# Fitting a nanobody to a copper amine oxidase-like N-terminal domain

The target is a copper amine oxidase-like N-terminal domain-containing protein from Armatimonadota, possibly just one domain of it. The site combines a stretch near its N-terminus with an acidic helix and the glycines just beyond.

Target sequence: MPYNIQGQDVQLGSEPFLHGNNKHYVPLRDMVDALGGTVAFDNESKSATATIGQWTASIQMGNENVVVSGTPVTLSAPPFVEDGQMFVPFDFFHDAFGYSVSLAGDTVNVSNPNAA

Starting binder, a 123-residue nanobody: DVQLVESGGGLVQPGGSLRLSCAASGFTFSLYNMGWFRQAPGKEREFIGAIRRDGGRTFYAVSVKGRFTISRDNSKNTLYLQMNSLRPEDTAVYYCAAGSFPGILLLSNVDYWGQGTLVTVSS

All structures and binding effects here are computed rather than measured.

At the start, the binder's CDR2 loop faces target D30 and D33 on the helix, its CDR3 loop reaches from target A34 to Q6 and Q8, and its framework meets target Q8 and Q11. Each variant is made from, and compared with, the current lead, initially this starting design. Residues belong to the binder unless marked as the target's.

## The acidic helix and its neighbours

R57 forms salt bridges with target D30 and D33, and the L105 backbone hydrogen-bonds to target Q8. Does R to S at position 57, with L to P at position 105, strengthen, weaken or preserve binding?

It weakens it, by this prediction, and no reliable bound arrangement emerges. Serine lacks arginine's charge and proline lacks a backbone NH, so either could be responsible.

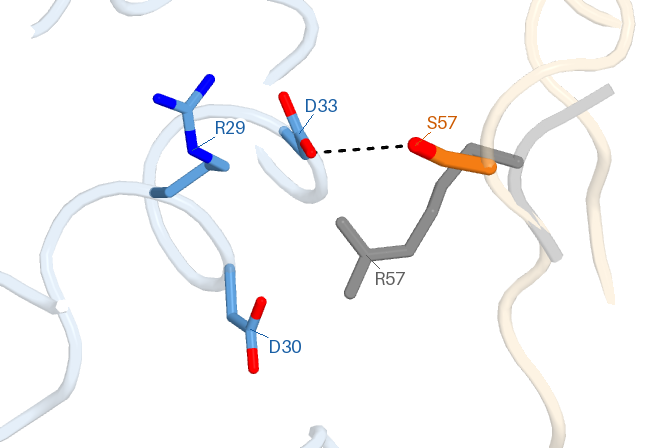
R to S at position 57, with the old side chain gray, the new one orange, and target R29, D30 and D33 blue. Only one of the repeated predictions is pictured each time, with dashes for its possible hydrogen bonds; the discussion ignores those that don't recur across predictions.

P102 grazes target L35 and G36, while L106 rests against target Q6 and Q8. Would the binder do better or worse after P to R at position 102 and L to S at position 106?

Worse, the model suggests. It cannot place the variant with confidence, so a looser loop and reduced packing are only possible explanations.

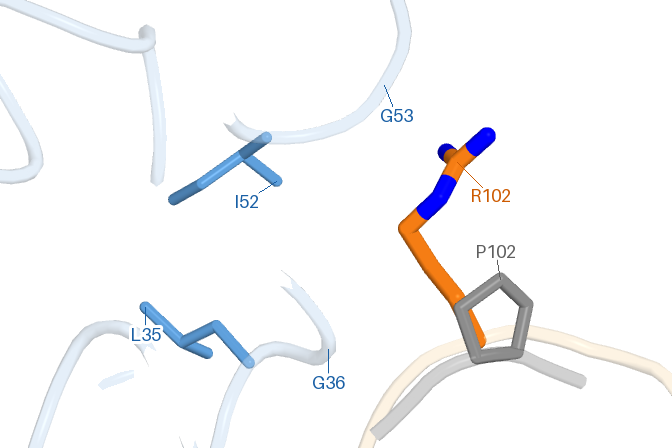
P to R at position 102, beside target L35, G36, I52 and G53.

R52 forms a salt bridge with target D33 and hydrogen-bonds to the target backbone at D33 and G37; P102 skims target L35 and G36. What affinity change is expected from R to G at position 52 with P to Y at position 102?

A decrease is expected. The new contacts are uncertain, but glycine cannot replace arginine's polar interactions, which may contribute.

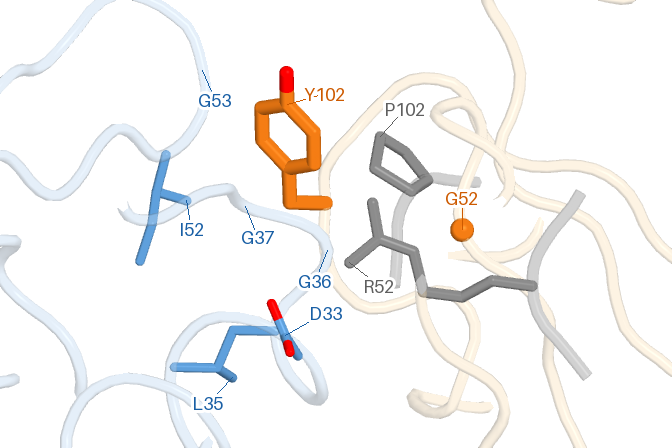
R to G at position 52 and P to Y at position 102, near target D33, G36 and G37.

Starting from those same contacts, how would you characterise R to Y at position 52 with P to Q at position 102?

Unfavourable: predicted binding suffers, and the complex is poorly defined. Tyrosine offers bulk but no positive charge for target D33, though the glutamine may share the blame.

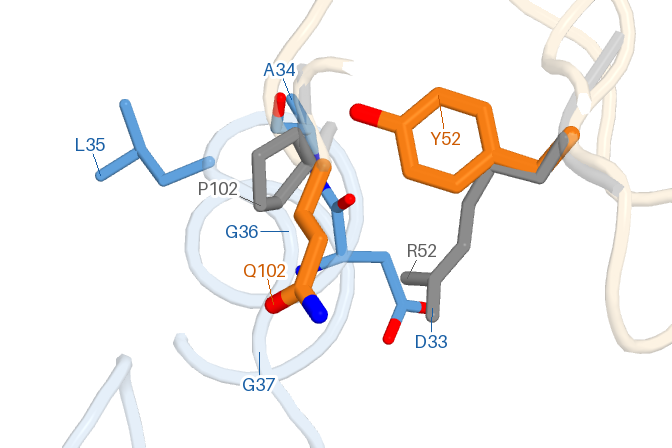
R to Y at position 52 and P to Q at position 102, overlaid on the earlier pose beside target D33 through G37.

## CDR3 and the end of the helix

I104 packs against target V10 and A34, sharing a backbone hydrogen bond with the latter, and L106 lies against target Q6 and Q8. Is a colleague right that I to L at position 104 with L to T at position 106 binds more poorly than the current lead?

No, it is predicted to bind more strongly, and it becomes the current lead. L104 keeps the backbone bond and now packs against target I5, while T106 stays on target Q8. Leucine's branching may fit this hydrophobic patch better, or threonine may suit the polar glutamine; their effects are not separated.

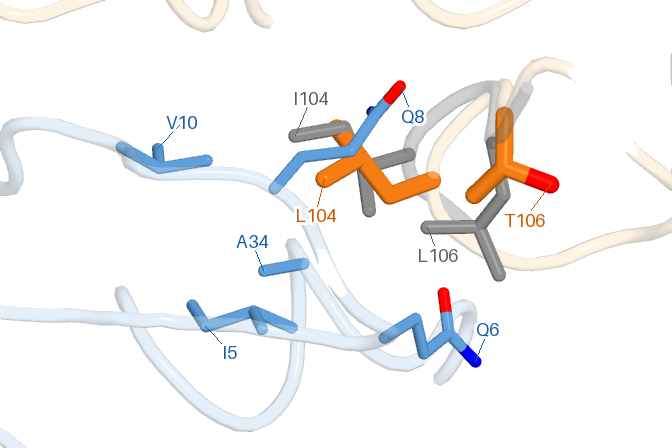
I to L at position 104 and L to T at position 106, with target I5, Q6, Q8, V10 and A34.

P102 now brushes target G36, and G103 lightly meets target A34, L35 and G36. Assume P to I at position 102 and G to Q at position 103 are introduced. Is binding predicted to drop?

Yes, it is predicted to drop steeply. No dependable complex results; perhaps a side chain at 103 crowds the end of the helix.

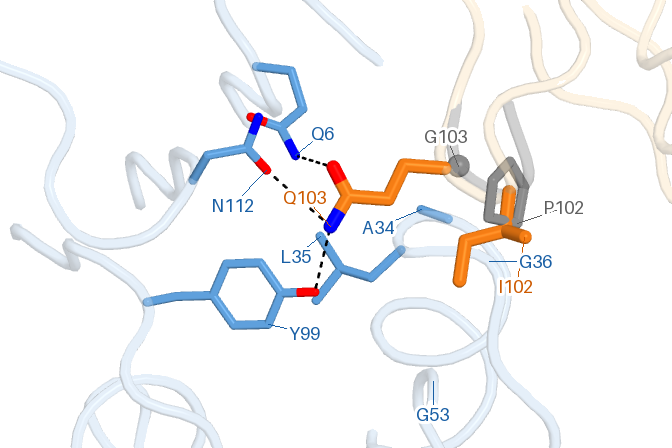
P to I at position 102 and G to Q at position 103, near target A34, L35 and G36.

F101 makes only glancing contact with target Q6, as P102 does with target G36. What is your best estimate for F to Y at position 101 with P to S at position 102: stronger, weaker or preserved binding?

Stronger, by this computed estimate, and both substitutions join the current lead. Y101 grazes target Q6 and L35, while S102 packs against target G36 and hydrogen-bonds to its backbone. Glycine leaves its backbone accessible to a small polar partner, which may explain a gain despite R52 losing its hydrogen bonds to the target backbone.

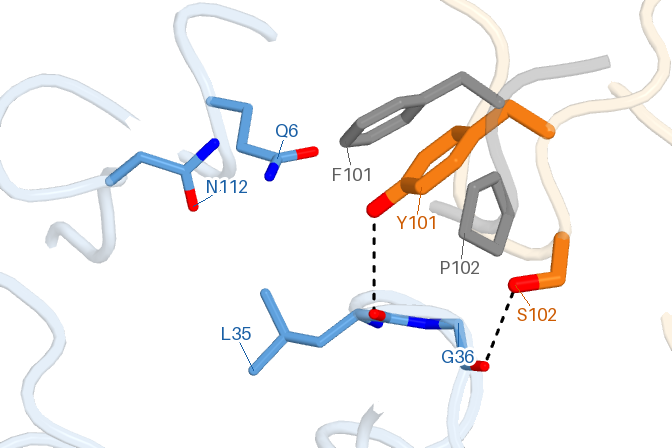
F to Y at position 101 and P to S at position 102, with target Q6, L35 and G36.

G103 still skims target A34, L35 and G36. Would binding be better or worse after G to Y at position 103 alone?

Much worse, according to the prediction, with no convincing placement. This isolates position 103, suggesting that it has little room or needs a backbone shape that glycine adopts most easily.

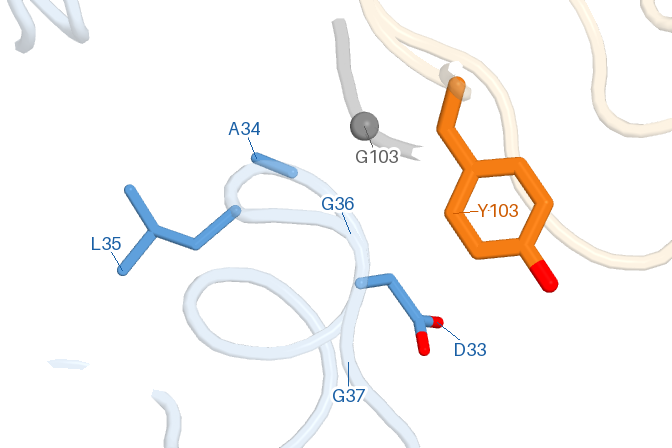
G to Y at position 103, beside target D33 through G37.

Target Q8 hydrogen-bonds with the L105 backbone and lies against T106. What is the expected affinity change for L to Y at position 105 with T to S at position 106?

A large predicted decrease. Without a trustworthy structure, the cause could be either tyrosine's bulk or the loss of threonine's methyl group.

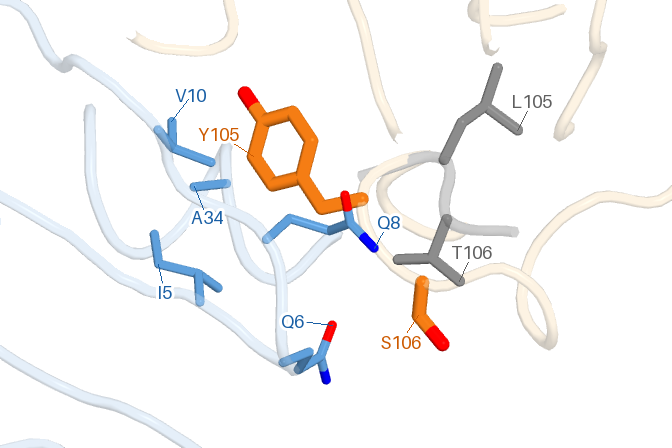
L to Y at position 105 and T to S at position 106, near target Q6, Q8 and V10.

S102 hydrogen-bonds to target G36, and the L105 backbone to target Q8. How would you describe the effect of S to P at position 102 with L to F at position 105?

Very unfavourable: modelled binding suffers badly, and the pose is uncertain. Restoring proline removes serine's hydrogen-bond donors, while an aromatic ring at 105 may distort the loop.

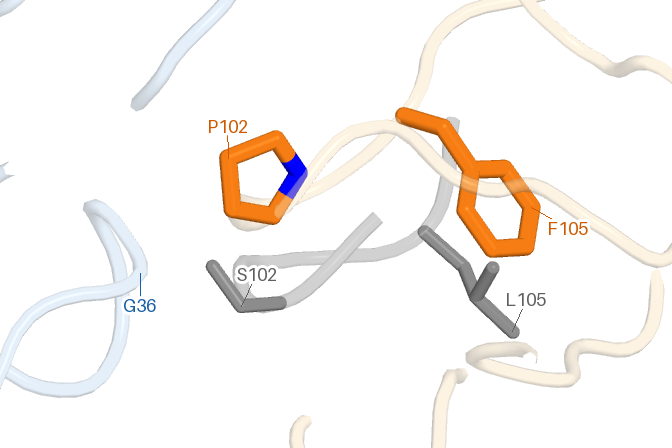
S to P at position 102 and L to F at position 105, with target G36.

S102 and L104 hydrogen-bond to the target backbone at G36 and A34, respectively. Is it true, as a colleague thinks, that S to T at position 102 with L to F at position 104 weakens binding?

Yes, the prediction agrees, by a wide margin. No clear contacts emerge. Both residues keep their general chemistry but grow, so crowding is plausible.

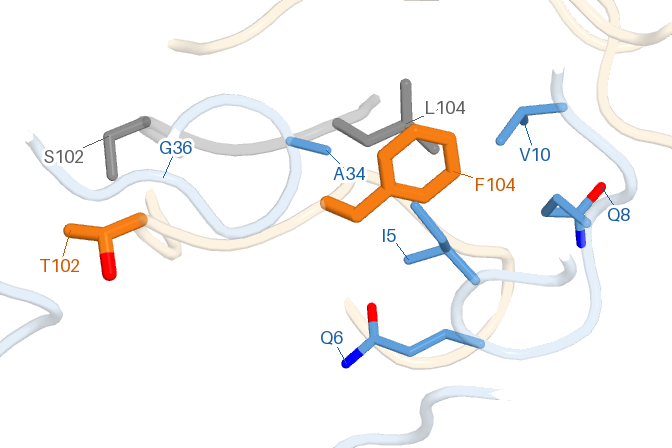
S to T at position 102 and L to F at position 104, near target I5, V10, A34 and G36.

## Salt bridges and backbone contacts

R57 pairs with target D30 and D33, and the L105 backbone with target Q8. Suppose R to H at position 57 and L to Q at position 105 are made. Is binding predicted to fall?

Yes, predicted binding falls sharply, with no settled pose. Histidine is shorter and mostly neutral, probably a poor partner for two aspartates, although glutamine could also unsettle CDR3.

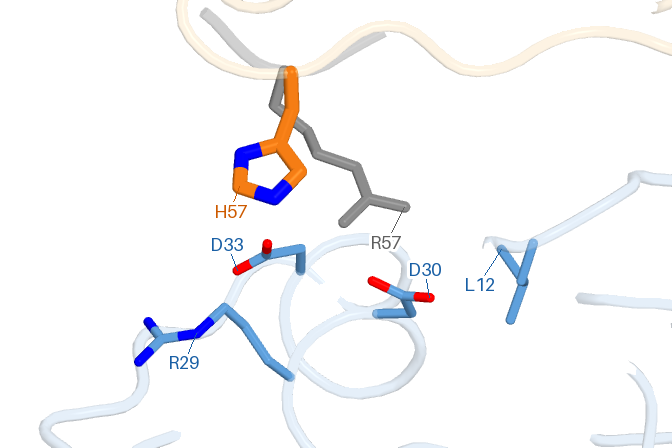
R to H at position 57, overlaid on the earlier pose near target L12, R29, D30 and D33.

G103 brushes target A34 through G36, and L104 shares a backbone bond with target A34. Do you estimate that G to R at position 103 with L to V at position 104 strengthens, weakens or preserves binding?

It weakens it greatly, by this calculation. The geometry is unresolved, but losing glycine may again be costly, and valine has less reach than leucine.

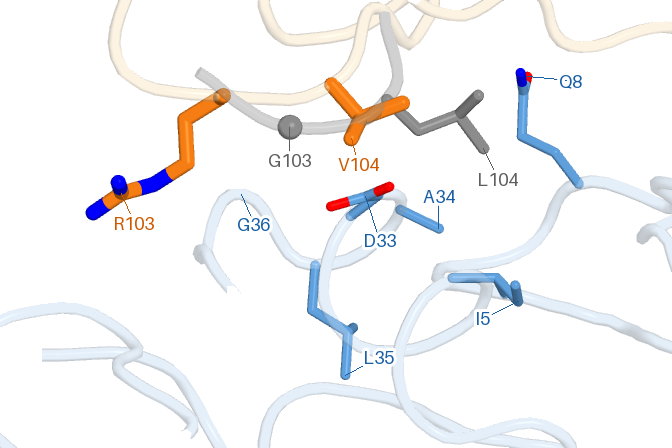
G to R at position 103 and L to V at position 104, overlaid on the earlier pose near target I5, A34 and G36.

Y101 grazes target Q6 and L35, while S102 hydrogen-bonds to target G36. Would the binder fare better or worse after Y to F at position 101 and S to Y at position 102?

Far worse, in the model. F101 has no consistent contact, and Y102 lies against target G36 and G53 without the hydrogen bond. L104 also loses its backbone bond to target A34, suggesting that the loop is displaced.

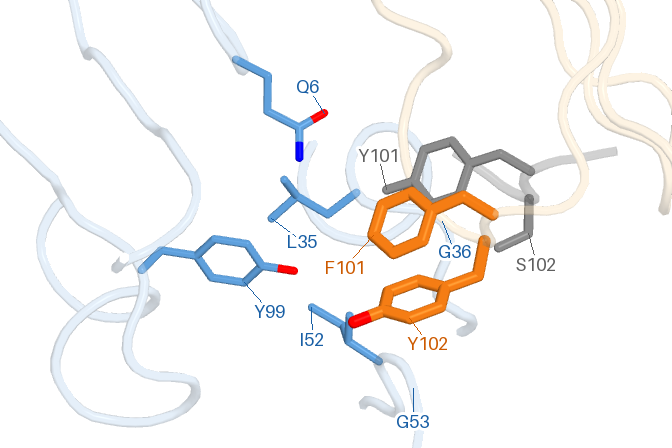
Y to F at position 101 and S to Y at position 102, with target Q6, L35, G36 and G53.

R52 retains its salt bridge to target D33, and G103 sits lightly against target A34 through G36. What affinity change do you expect from R to E at position 52 with G to N at position 103?

A large computed decrease, leaving no credible pose. Glutamate may repel the aspartate, but replacing glycine could be enough by itself.

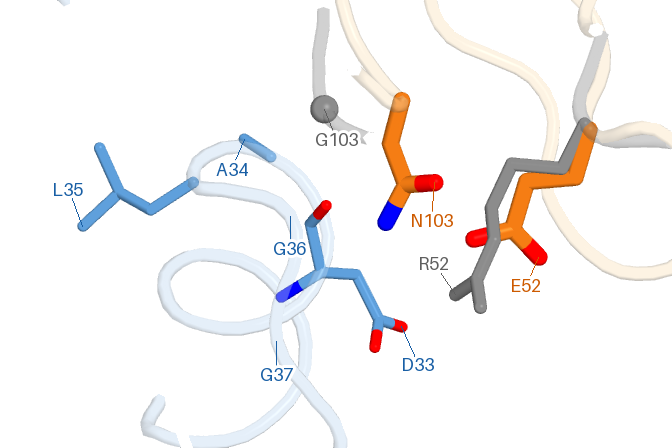
R to E at position 52 and G to N at position 103, overlaid on the earlier pose beside target D33 through G37.

## Across the three binding loops

The binder's N33, in CDR1, has no persistent contact with the target. How would you characterise N to S at position 33?

Highly favourable: predicted binding improves greatly, and this variant becomes the current lead. S33 makes no steady contact either, so direct contacts do not explain the gain. Elsewhere, R52 packs against target D33 and regains its bond to the backbone of target G37, and L104 packs against target A34, while S102 loses its packing on target G36. The smaller residue may let neighbouring loops settle better.

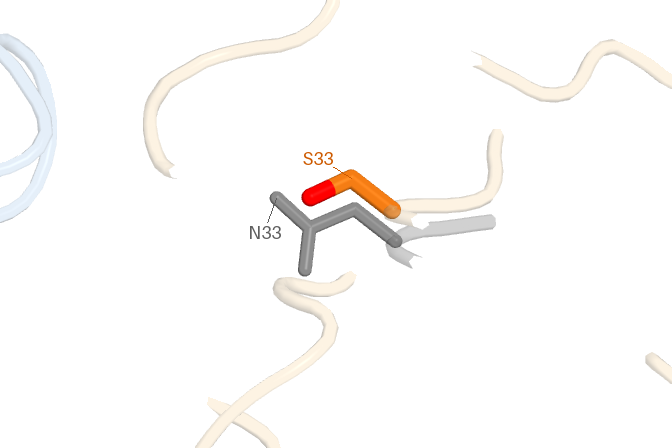
N to S at position 33, with no target residue close enough to draw.

F59 covers target V10, L12, D33 and A34, and the L105 backbone bonds to target Q8. A colleague expects poorer binding from F to M at position 59 with L to I at position 105. Do you agree?

Yes, predicted binding is much poorer, and the binder's placement is doubtful. Flexible methionine may cover this largely hydrophobic patch less well than a ring, or isoleucine's branching may strain CDR3.

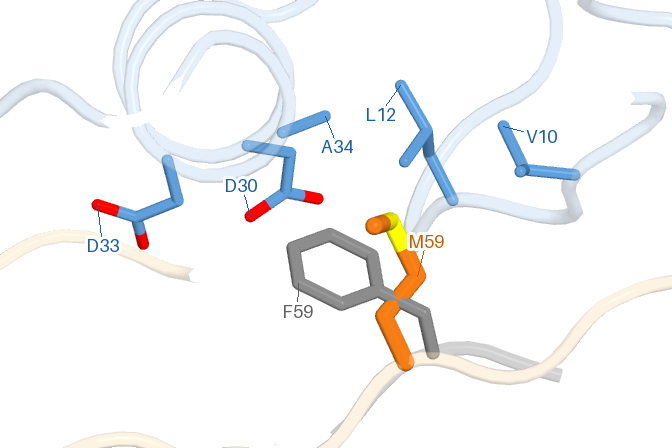
F to M at position 59, with target V10, L12, D33 and A34.

G103 now skims target D33 through G36, and T106 rests on target Q8. With G to R at position 103 and T to V at position 106, is binding predicted to drop?

Yes, a severe drop is predicted, with no reliable contacts to inspect. Valine keeps threonine's shape, making the glycine replacement the likelier cause, though the lost hydroxyl may matter too.

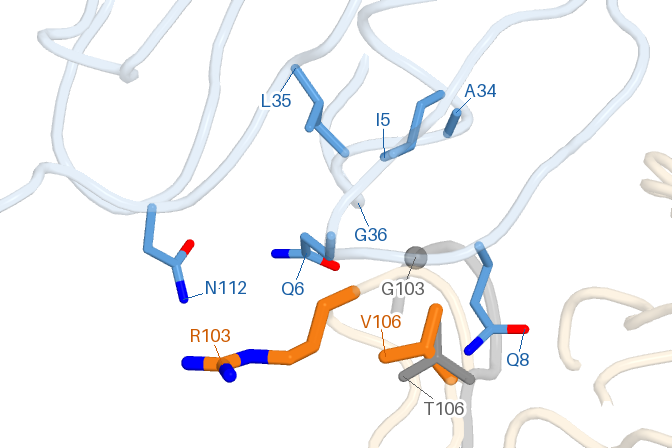
G to R at position 103 and T to V at position 106, near target Q8, A34, L35 and G36.

R57 lies against target D30 and D33, forming salt bridges with both. Does R to E at position 57 strengthen, weaken or preserve binding?

It weakens it, by this prediction. E57 still touches target D33, but the salt bridges vanish and like charges sit close together. L104 also loses contact with target V10. Trading attraction for repulsion is the likely cause.

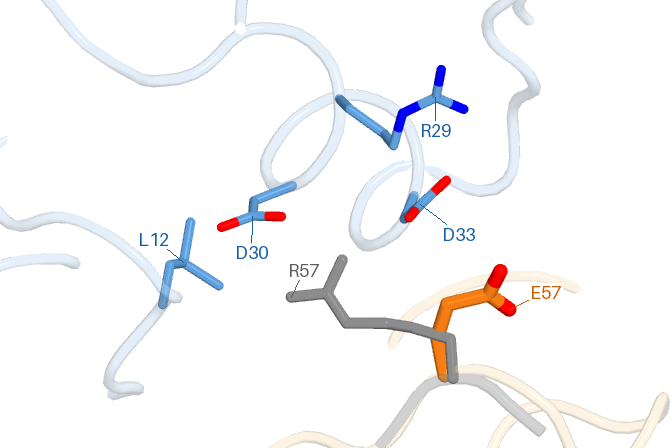
R to E at position 57, beside target L12, R29, D30 and D33.

## The whole interface

The best design carries N to S at position 33, F to Y at position 101, P to S at position 102, I to L at position 104 and L to T at position 106. It is predicted to bind far better than the start, with moderate confidence in the modelled interface.

Final sequence: DVQLVESGGGLVQPGGSLRLSCAASGFTFSLYSMGWFRQAPGKEREFIGAIRRDGGRTFYAVSVKGRFTISRDNSKNTLYLQMNSLRPEDTAVYYCAAGSYSGLLTLSNVDYWGQGTLVTVSS

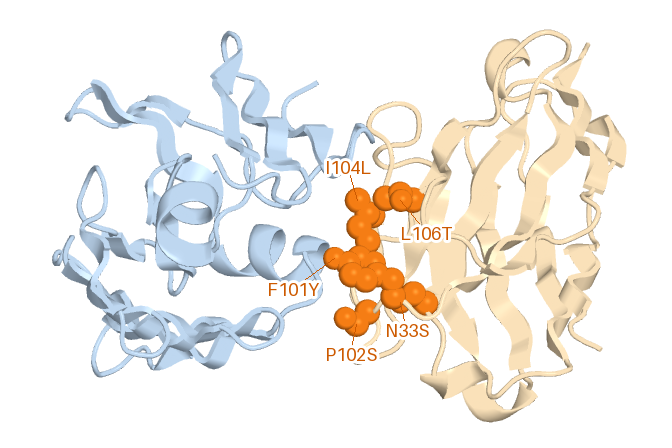
The final complex, with the target pale blue, the binder pale orange and side chains that differ from the start as orange spheres.

The predictions favour arginines at binder positions 52 and 57 against the acidic helix, with phenylalanine at 59 over target V10, L12 and A34. Serine at 33 is favoured too, apparently acting indirectly. Framework residues F47, Y60, V62 and K65 meet the target's N-terminal stretch, but no variant tests them.

In CDR3, the predictions favour a close fit to the target backbone: Y101 hydrogen-bonds to target L35, the small S102 to target G36, and L104 to target A34 while also packing against target I5 and V10. Glycine is preferred at 103, and the L105 backbone and T106 engage target Q8.

The clearest things to avoid, each tested alone, are negative charge at 57 and a bulky side chain at 103. Every variant replacing R52, F59 or L105 is also predicted to bind worse, but those substitutions come in pairs, so their individual costs remain uncertain.